# Varying a nanobody against a Fusarium chromo domain protein

The surface this nanobody covers has three parts: a loop bearing leucine, glycine and tyrosine, strands with three consecutive tryptophans and charged neighbors, and a helical patch of threonine and glutamate. It belongs to a chromo domain-containing protein from Fusarium. All the complexes here are modeled, and the binding outcomes are predictions drawn from them, not measurements.

Target sequence: MPNDDIVSQTITQKARDVSPASKEGVEWKIIDHKTETRDNVEIITVEPTVQGPYVLLRVEFKKPDSRHTLVHWFTERDIHLKNEQKLLSYWEKQGGRQRAVELPSDVVHLLRITRERVVKRDLGYGTKQYLVQFVGSPASQSEWWWASTVKETYIELYEEWVARARASN

Starting nanobody: QVQLQESGGGLVQAGGSLRLSCAASGFTFSNIPAGWYRQAPGKEREFVAWIVFLSATNYADSVKGRFTISRDNAKNTVYLQMNSLKPEDTAVYYCARQKSFSADAGLYWGQGTQVTVSS

Co-folded model of the target and the binder:
């Protein structure tokens, strides 16, 4: 799979070149989607590591003073972080994300941690839970997960949360 | 619906060993957290061992160093290796699995298997 690194690097560079910050006076929309099904493949993006299978979104741009339309693939996570409303509207127009994409039921992509709570339980998990929002889903569908599960699943998000909490204190 | 079936319980002399198995049916086993609890007569059910996601484990203090939890996702099975058994380990042992990754969804429980350790 030597071309996987080249494809990942191209996607990362294109995402940086066409960042949402460059859309002052630029119109863009999501025009297609696909599922990348490479198991155990680590894809490097502008955001924390995404493990497959995962969703890619095809985005169409028109830059100021350009006669040409640009088209590029981004990870769903990158687009969700950049413009949640556009992503969720796209899935609504597709008849719902679950119908439009096929992901195994045990594949879960965390978007962010938004809250924490302490519970008293003798379950071997520790006492902290995090409210997690999922890639492709609104905040209203967030779930409470044990902090230990988040750490095992997405260590980078766990570390970001712990660092943010420490800095805020 | 997921069903959990424990096996491997029985009568054993103090200092002996037993290996409990918990087989899941009705679903392909996944990396959802699972573990073991026990209940002695007249006592509350207590935590024994838990395996989180891939390999992270935790144990009740009373069994650390003597019990080992493991998982074989290809066989849809969770194991509890119990060594250096003591009479106070006598209990009904229950397998449990989270219903989903959500902490609020609750647990599926097995029917239990009796472990009796004679002095």
């Amino acid at each position: 799979m030597p071309n996987d690194d080249i494809v990942s690097q191209t996607i990362t560079q294109k995402a940086r070149d066409v960042s949402p910050a460059s859309k002052e006076g630029v119109e863009w929309k999501i025009i297609d989607h696909k599922t990348e099904t490479r198991d155990n493949v680590e894809i490097i993006t502008v955001e924390p590591t995404v493990q497959g299978p995962y969703v890619l979104l095809r985005v169409e741009f028109k830059k100021p003073d350009s006669r040409h339309t640009l088209v590029h693939w981004f990870t769903e996570r990158d687009i969700h972080l950049k413009n949640e409303q556009k992503l969720l509207s796209y899935w609504e127009k597709q008849g719902g994300r679950q119908r439009a994409v096929e992901l195994p039921s045990d594949v879960v992509h965390l978007l962010r941690i938004t809250r924490e709570r302490v519970v008293k339980r003798d379950l071997g998990y520790g006492t902290k839970q995090y409210l997690v929002q999922f890639v492709g889903s609104p905040a209203s569908q967030s779930e409470w997960w044990w902090a230990s599960t988040v750490k095992e699943t997405y260590i980078e998000l766990y570390e970001e949360w712990v660092a943010r909490a420490r800095a805020s204190n | 619906q997921v069903q959990l079936q424990e096996s491997g319980g029985g009568l054993v002399q103090a200092g002996g060993s037993l290996r409990l198995s918990c087989a899941a049916s009705g679903f392909t086993f996944s990396n959802i957290p699972a573990g073991w609890y026990r209940q002695a007569p007249g006592k509350e059910r207590e935590f024994v061992a838990w395996i989180v996601f891939l390999s992270a484990t935790n144990y009740a203090d009373s069994v650390k160093g003597r019990f080992t939890i493991s998982r074989d996702n290809a066989k849809n099975t969770v194991y509890l290796q119990m060594n250096s058994l003591k009479p106070e380990d006598t209990a009904v042992y229950y397998c449990a699995r989270q219903k989903s990754f959500s902490a609020d969804a609750g647990l599926y429980w097995g029917q239990g298997t009796q472990v009796t350790v004679s002095s």

Residues are numbered sequentially along each chain, not by an antibody scheme. Each variant is made from the best design so far, the parent, and compared with it.

## Phenylalanine 53 to proline, glutamine 98 to glutamate

What do these changes do to affinity? They lower predicted affinity sharply, so the parent stays.

In the parent, Phe53 of the binding loop CDR2 rests against target Glu152 and Thr153, while Gln98 in CDR3 packs against and hydrogen bonds to target Tyr125. The variant cannot be placed reliably on the target. Proline removes an aromatic ring and glutamate adds a charge, and either could be responsible.

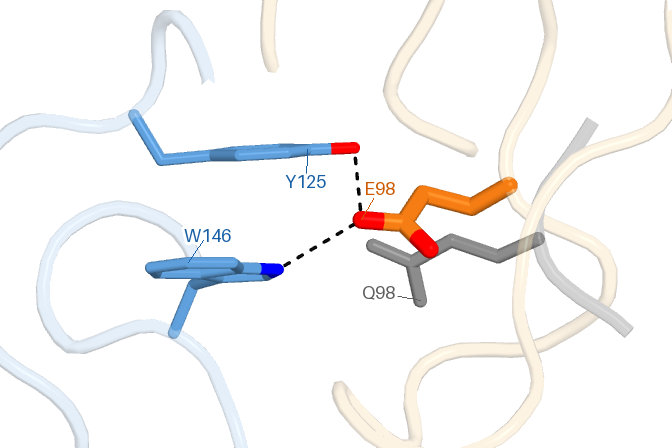
Glutamine 98 to glutamate near target Tyr125 and Trp146, with the old side chain gray, the new one orange and target residues blue. In every panel, a dashed line is a polar contact in that particular model; the text counts only contacts that most of the models share.

## Serine 30 to tyrosine, serine 102 to phenylalanine

What is the consequence for binding? Greatly reduced predicted binding, and neither change is kept.

Ser30 in CDR1 only grazes target Asp106, whereas Ser102 in CDR3 sits against target Glu143. With both enlarged, no convincing binding arrangement emerges. A ring may be too bulky at 102, though the tyrosine could also matter.

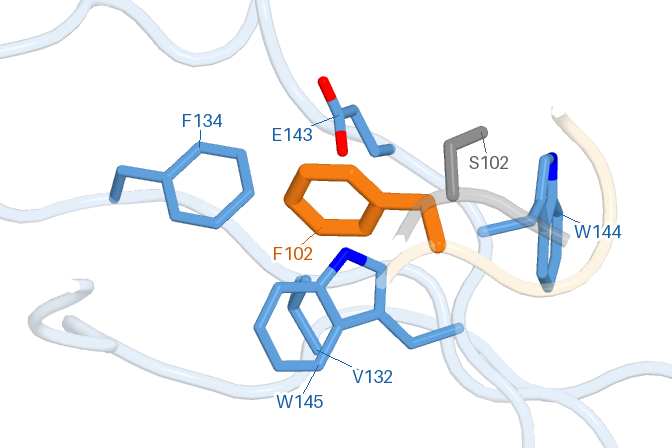
Serine 102 to phenylalanine, overlaid on the parent's pose, with target Glu143, Trp144 and Trp145.

## Valine 52 to glycine, leucine 54 to glycine

Is this variant predicted to strengthen or weaken binding? To strengthen it, and it becomes the parent.

In CDR2, Val52 gives up its packing against target Tyr125, and Gly52 just brushes target Glu152. Leu54 hardly reached that glutamate, but the backbones of Gly54 and Phe53 now hydrogen bond to it. Glycine's flexibility may let the loop turn its amides toward the carboxylate.

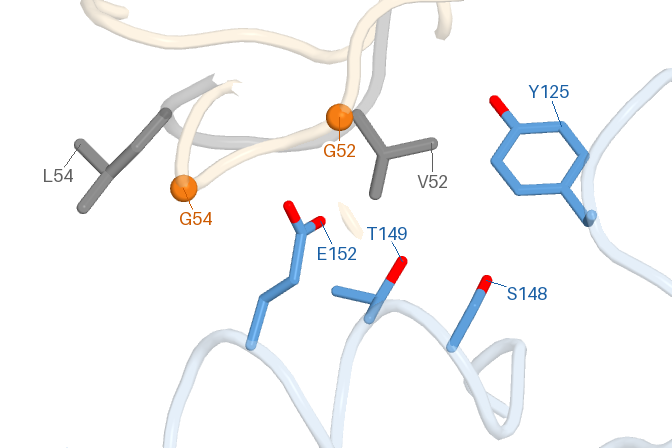
Valine 52 and leucine 54 to glycine, with target Tyr125, Thr149 and Glu152.

## Glycine 52 to tyrosine, leucine 107 to tyrosine

Gain, loss or wash? A predicted loss, so the parent holds.

Unlike glycine, Tyr52 lies against target Gly124, Tyr125 and Glu152 and hydrogen bonds to the Gly124 backbone. Tyr107 in CDR3 skims target Asp122 and Tyr125, where leucine had no lasting contact. However, framework Tyr37 loses its hydrogen bond and packing with target Leu123, suggesting that the added bulk disturbs the fit around the target loop.

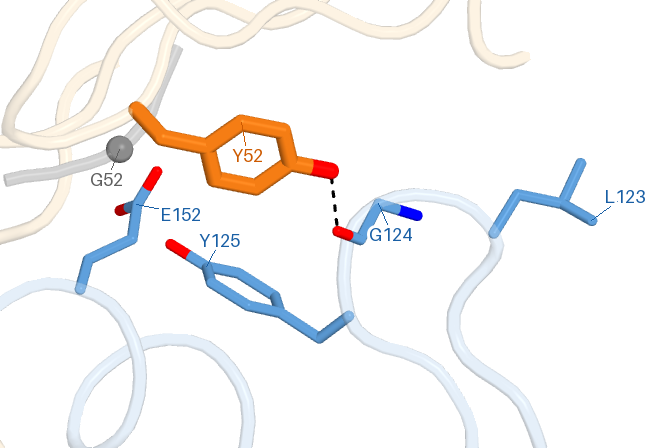
Glycine 52 to tyrosine, with target Leu123, Gly124, Tyr125 and Glu152.

## Glycine 54 to histidine, serine 102 to arginine

What happens to affinity? It is predicted to fall steeply, and both changes are dropped.

The parent's Gly54 backbone bonds to target Glu152, and its Ser102 touches target Glu143. Arginine might seem a natural partner for Glu143, but the variant has no dependable bound pose. Crowding at 102 or lost flexibility at 54 could explain this.

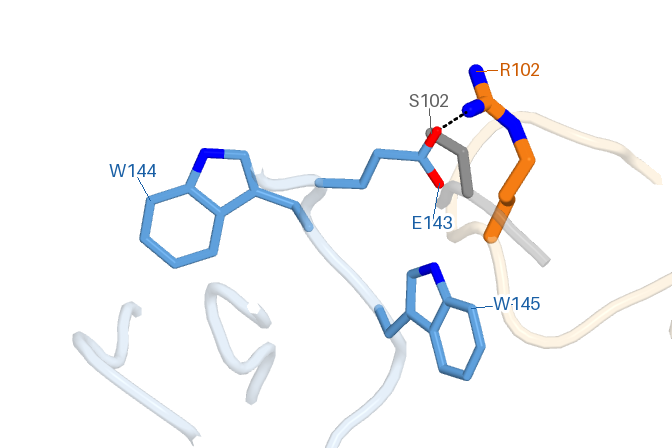
Serine 102 to arginine, with target Glu143, Trp144 and Trp145.

## Proline 33 to leucine, asparagine 58 to glycine

How does binding respond? Predicted binding is essentially unaltered, and the parent stays.

Leu33 in CDR1 packs against target Tyr125, which proline only grazed. Removing the Asn58 side chain in CDR2 costs a hydrogen bond to the target's Gly124 backbone, but binder Trp50 picks one up there. Binder Tyr37 and Gln98 lose packing, and Ala56 loses its bond to target Glu152. The gains and losses appear to cancel.

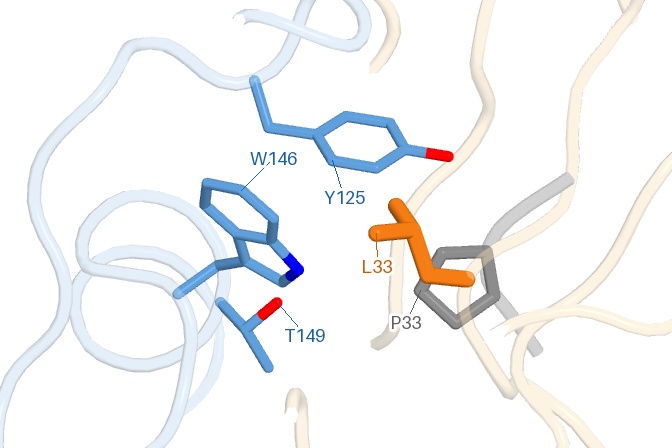
Proline 33 to leucine, with target Tyr125, Trp146 and Thr149.

## Phenylalanine 53 to leucine, serine 102 to histidine

Should we expect stronger or weaker binding? Much weaker, by prediction, so the parent is retained.

Leucine offers less surface than Phe53 lays against target Glu152 and Thr153, and histidine puts a ring where Ser102 meets target Glu143. The modeled complex is too uncertain to show which matters more.

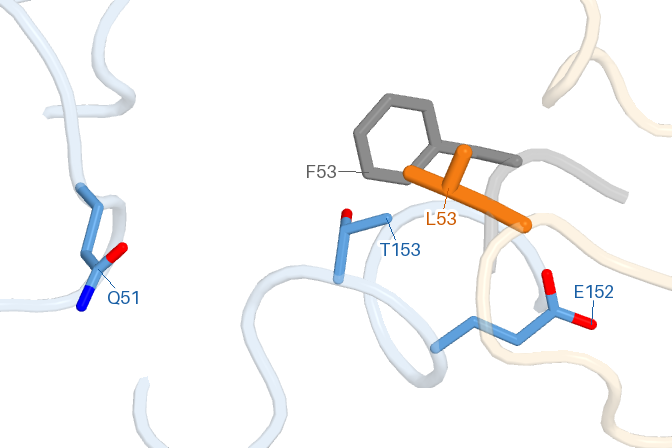
Phenylalanine 53 to leucine, with target Gln51, Glu152 and Thr153.

## Phenylalanine 29 to histidine, serine 102 to isoleucine

A quick check: gain, loss or wash? A large predicted loss, and neither change carries forward.

Phe29 in CDR1 has no stable target contact, though it may support its own loop. Isoleucine replaces the small, polar Ser102 beside target Glu143 with a branched hydrocarbon, plausibly a poor match. No trustworthy pose is available to confirm either idea.

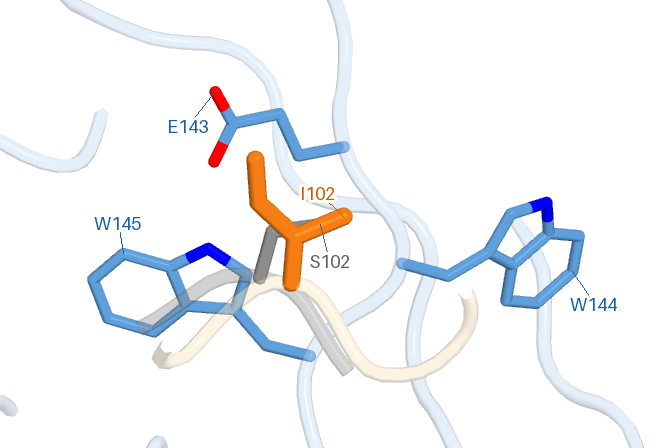
Serine 102 to isoleucine, with target Glu143, Trp144 and Trp145.

## Phenylalanine 29 to arginine, alanine 103 to serine

What does this pair do to affinity? It lowers predicted affinity greatly, leaving the parent in place.

Ala103 in CDR3 nestles against target Gln129 and Trp146 and makes a backbone-to-backbone hydrogen bond with target Trp144. The variant finds no clear placement. A hydroxyl may be unwelcome in that niche, or arginine may unsettle CDR1 even though Phe29 makes no steady contact.

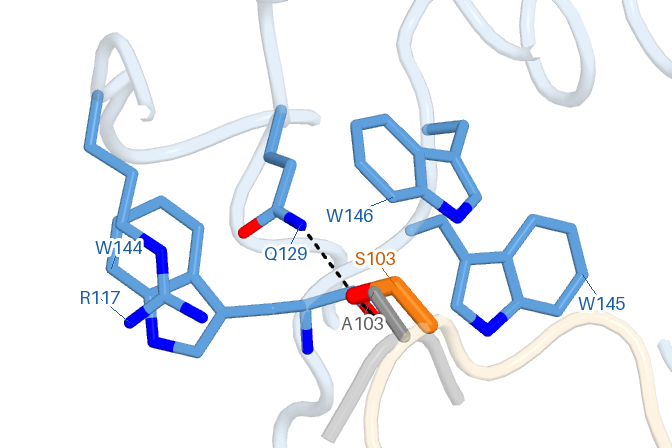
Alanine 103 to serine, with target Gln129, Trp144 and Trp146.

## Alanine 56 to serine, aspartate 104 to serine

What is the effect on binding? Strongly reduced predicted binding, so the parent continues.

Asp104 in CDR3 forms a salt bridge with target Arg117, whereas Ser104 scarcely reaches it or target Trp144. Ser56 in CDR2 hydrogen bonds to target Glu152 but lacks alanine's packing and backbone bond there, and framework Phe47 comes off target Leu123. The missing charge pair is a likely contributor.

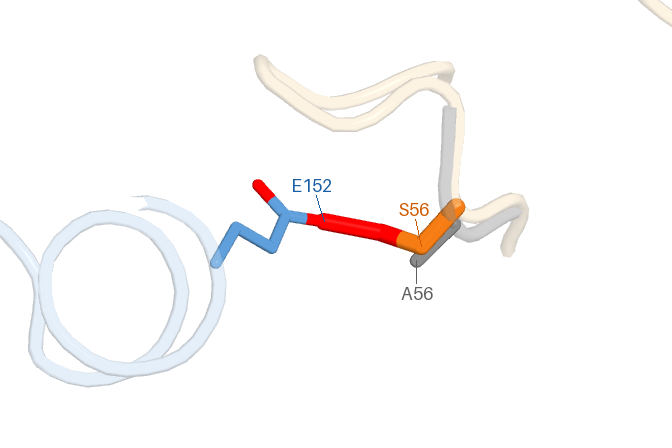
Alanine 56 to serine, with target Glu152.

## Serine 102 to threonine, alanine 103 to serine

Is binding predicted to strengthen or weaken? To weaken greatly, and the variant is set aside.

The changes add only a methyl where Ser102 meets target Glu143 and a hydroxyl where Ala103 meets target Gln129, Trp144 and Trp146. Even so, the binder's position becomes uncertain, suggesting that this part of CDR3 has little room to spare.

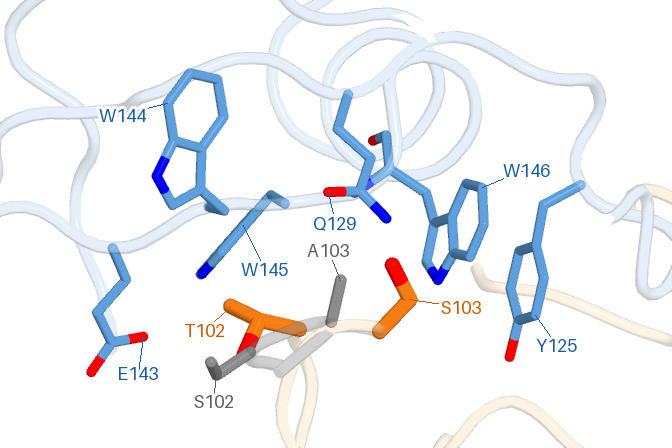
Serine 102 to threonine and alanine 103 to serine, overlaid on the parent's pose, with target Gln129, Glu143, Trp144 and Trp146.

## Serine 55 to glycine, phenylalanine 101 to leucine

Is this a gain, a loss or a wash? A predicted gain, and both changes enter the new parent.

Ser55 in CDR2 made only glancing contact with target Glu152, but Gly55 hydrogen bonds to it through its backbone. In CDR3, Leu101 keeps phenylalanine's packing against target Trp145 and loses that with Thr149. The new bond may account for the gain, but neither change is tested alone.

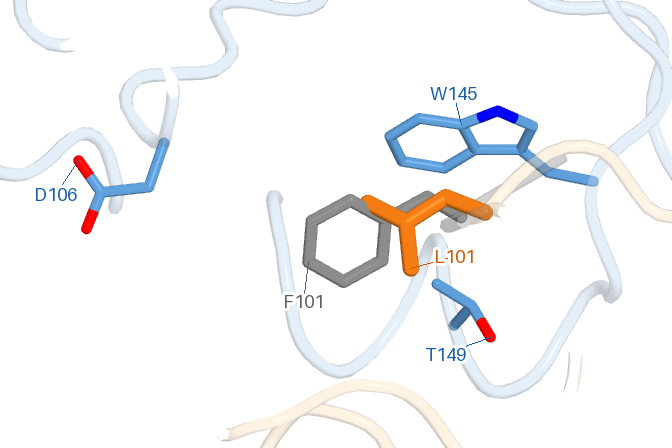
Phenylalanine 101 to leucine, with target Asp106, Trp145 and Thr149.

## Phenylalanine 53 to threonine, serine 102 to threonine

Where does affinity go? Predicted affinity drops a long way, so the parent stands.

Thr53 preserves the backbone bond to target Glu152. Thr102 still sits against target Glu143 and even adds a hydrogen bond to it. These contacts do not explain the result.

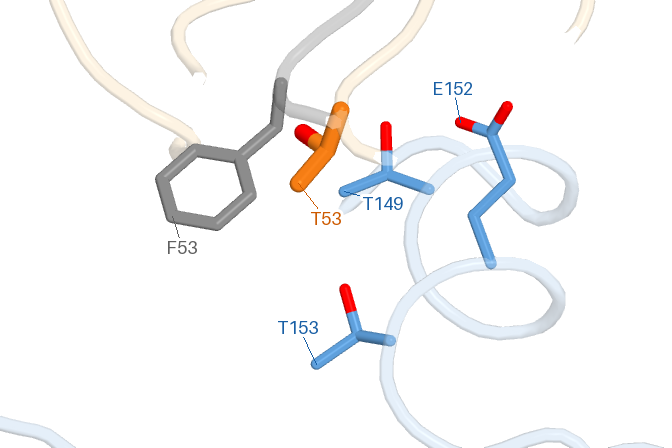
Phenylalanine 53 to threonine, with target Thr149, Glu152 and Thr153.

## Glycine 52 to threonine, aspartate 104 to glutamate

What do these changes mean for binding? Enhanced predicted binding, and this variant becomes the parent.

Where glycine barely met target Glu152, Thr52 hydrogen bonds to it and also packs against target Tyr125, a double role that suits a side chain with a hydroxyl and a methyl. Glu104 retains aspartate's salt bridge to target Arg117 and its contact with Trp144.

The pose shifts. Binder Phe53 and Gly55 lose their backbone bonds to Glu152, while Phe53 gains packing there and Leu101 reaches target Thr149. Threonine's contacts, glutamate's longer reach or both may be helping.

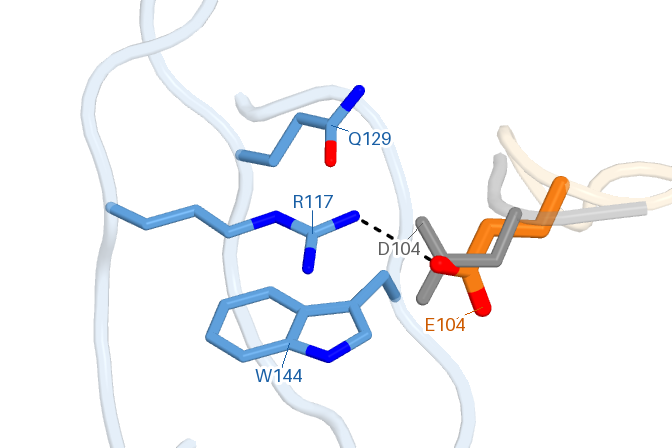
Aspartate 104 to glutamate, with target Arg117, Gln129 and Trp144.

## Proline 33 to methionine, glutamate 104 to valine

Does the prediction point to stronger or weaker binding? Far weaker, and the parent is kept.

Met33 leans on target Tyr125 more than proline did, but Val104 cannot form the salt bridge and only brushes target Arg117 and Trp144. The binder shifts, gaining contacts at target Gly124, while its Tyr37 trades packing for a hydrogen bond at target Leu123. Target Tyr125 loses its bond to Trp50 and its packing with Thr52. Removing the acid is again a plausible cause.

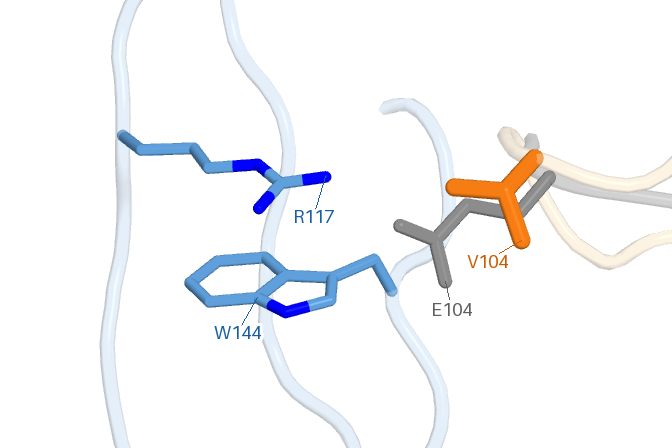
Glutamate 104 to valine, with target Arg117 and Trp144.

## What this target wants from a binder

The best design carries valine 52 to threonine, leucine 54 to glycine, serine 55 to glycine, phenylalanine 101 to leucine and aspartate 104 to glutamate. It is predicted to bind far better than the start, and its interface is modeled with confidence.

Best nanobody: QVQLQESGGGLVQAGGSLRLSCAASGFTFSNIPAGWYRQAPGKEREFVAWITFGGATNYADSVKGRFTISRDNAKNTVYLQMNSLKPEDTAVYYCARQKSLSAEAGLYWGQGTQVTVSS

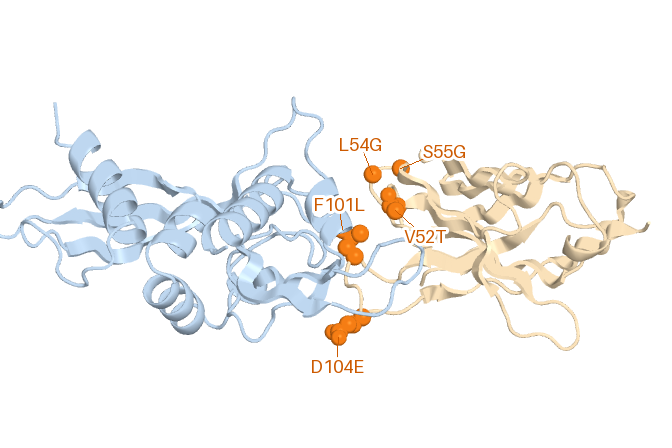
The whole final complex, with the target pale blue, the binder pale orange and side chains that differ from the start as orange spheres.

At the target loop, the predictions favor aromatic packing with well-placed hydrogen bonds. Binder Tyr37, Phe47 and Trp50 cover target Leu123, Asn58 meets target Gly124, and Trp50 and Gln98 bond to target Tyr125.

At the helix, they favor a CDR2 that can offer its backbone to target Glu152, with glycines at 54 and 55, phenylalanine at 53 and a compact threonine at 52 rather than a bulky tyrosine.

Along the strands, they favor a hydrophobic residue at 101 against target Trp145, serine at 102, alanine at 103 pairing with the backbone of target Trp144, and an acid at 104 for target Arg117.

The changes to avoid are enlarging binder Ser102 or Ala103, replacing Phe53 and removing the charge at 104. Every variant that does one of these has much weaker predicted binding, although each carries a second change, so the case against any single one remains an inference.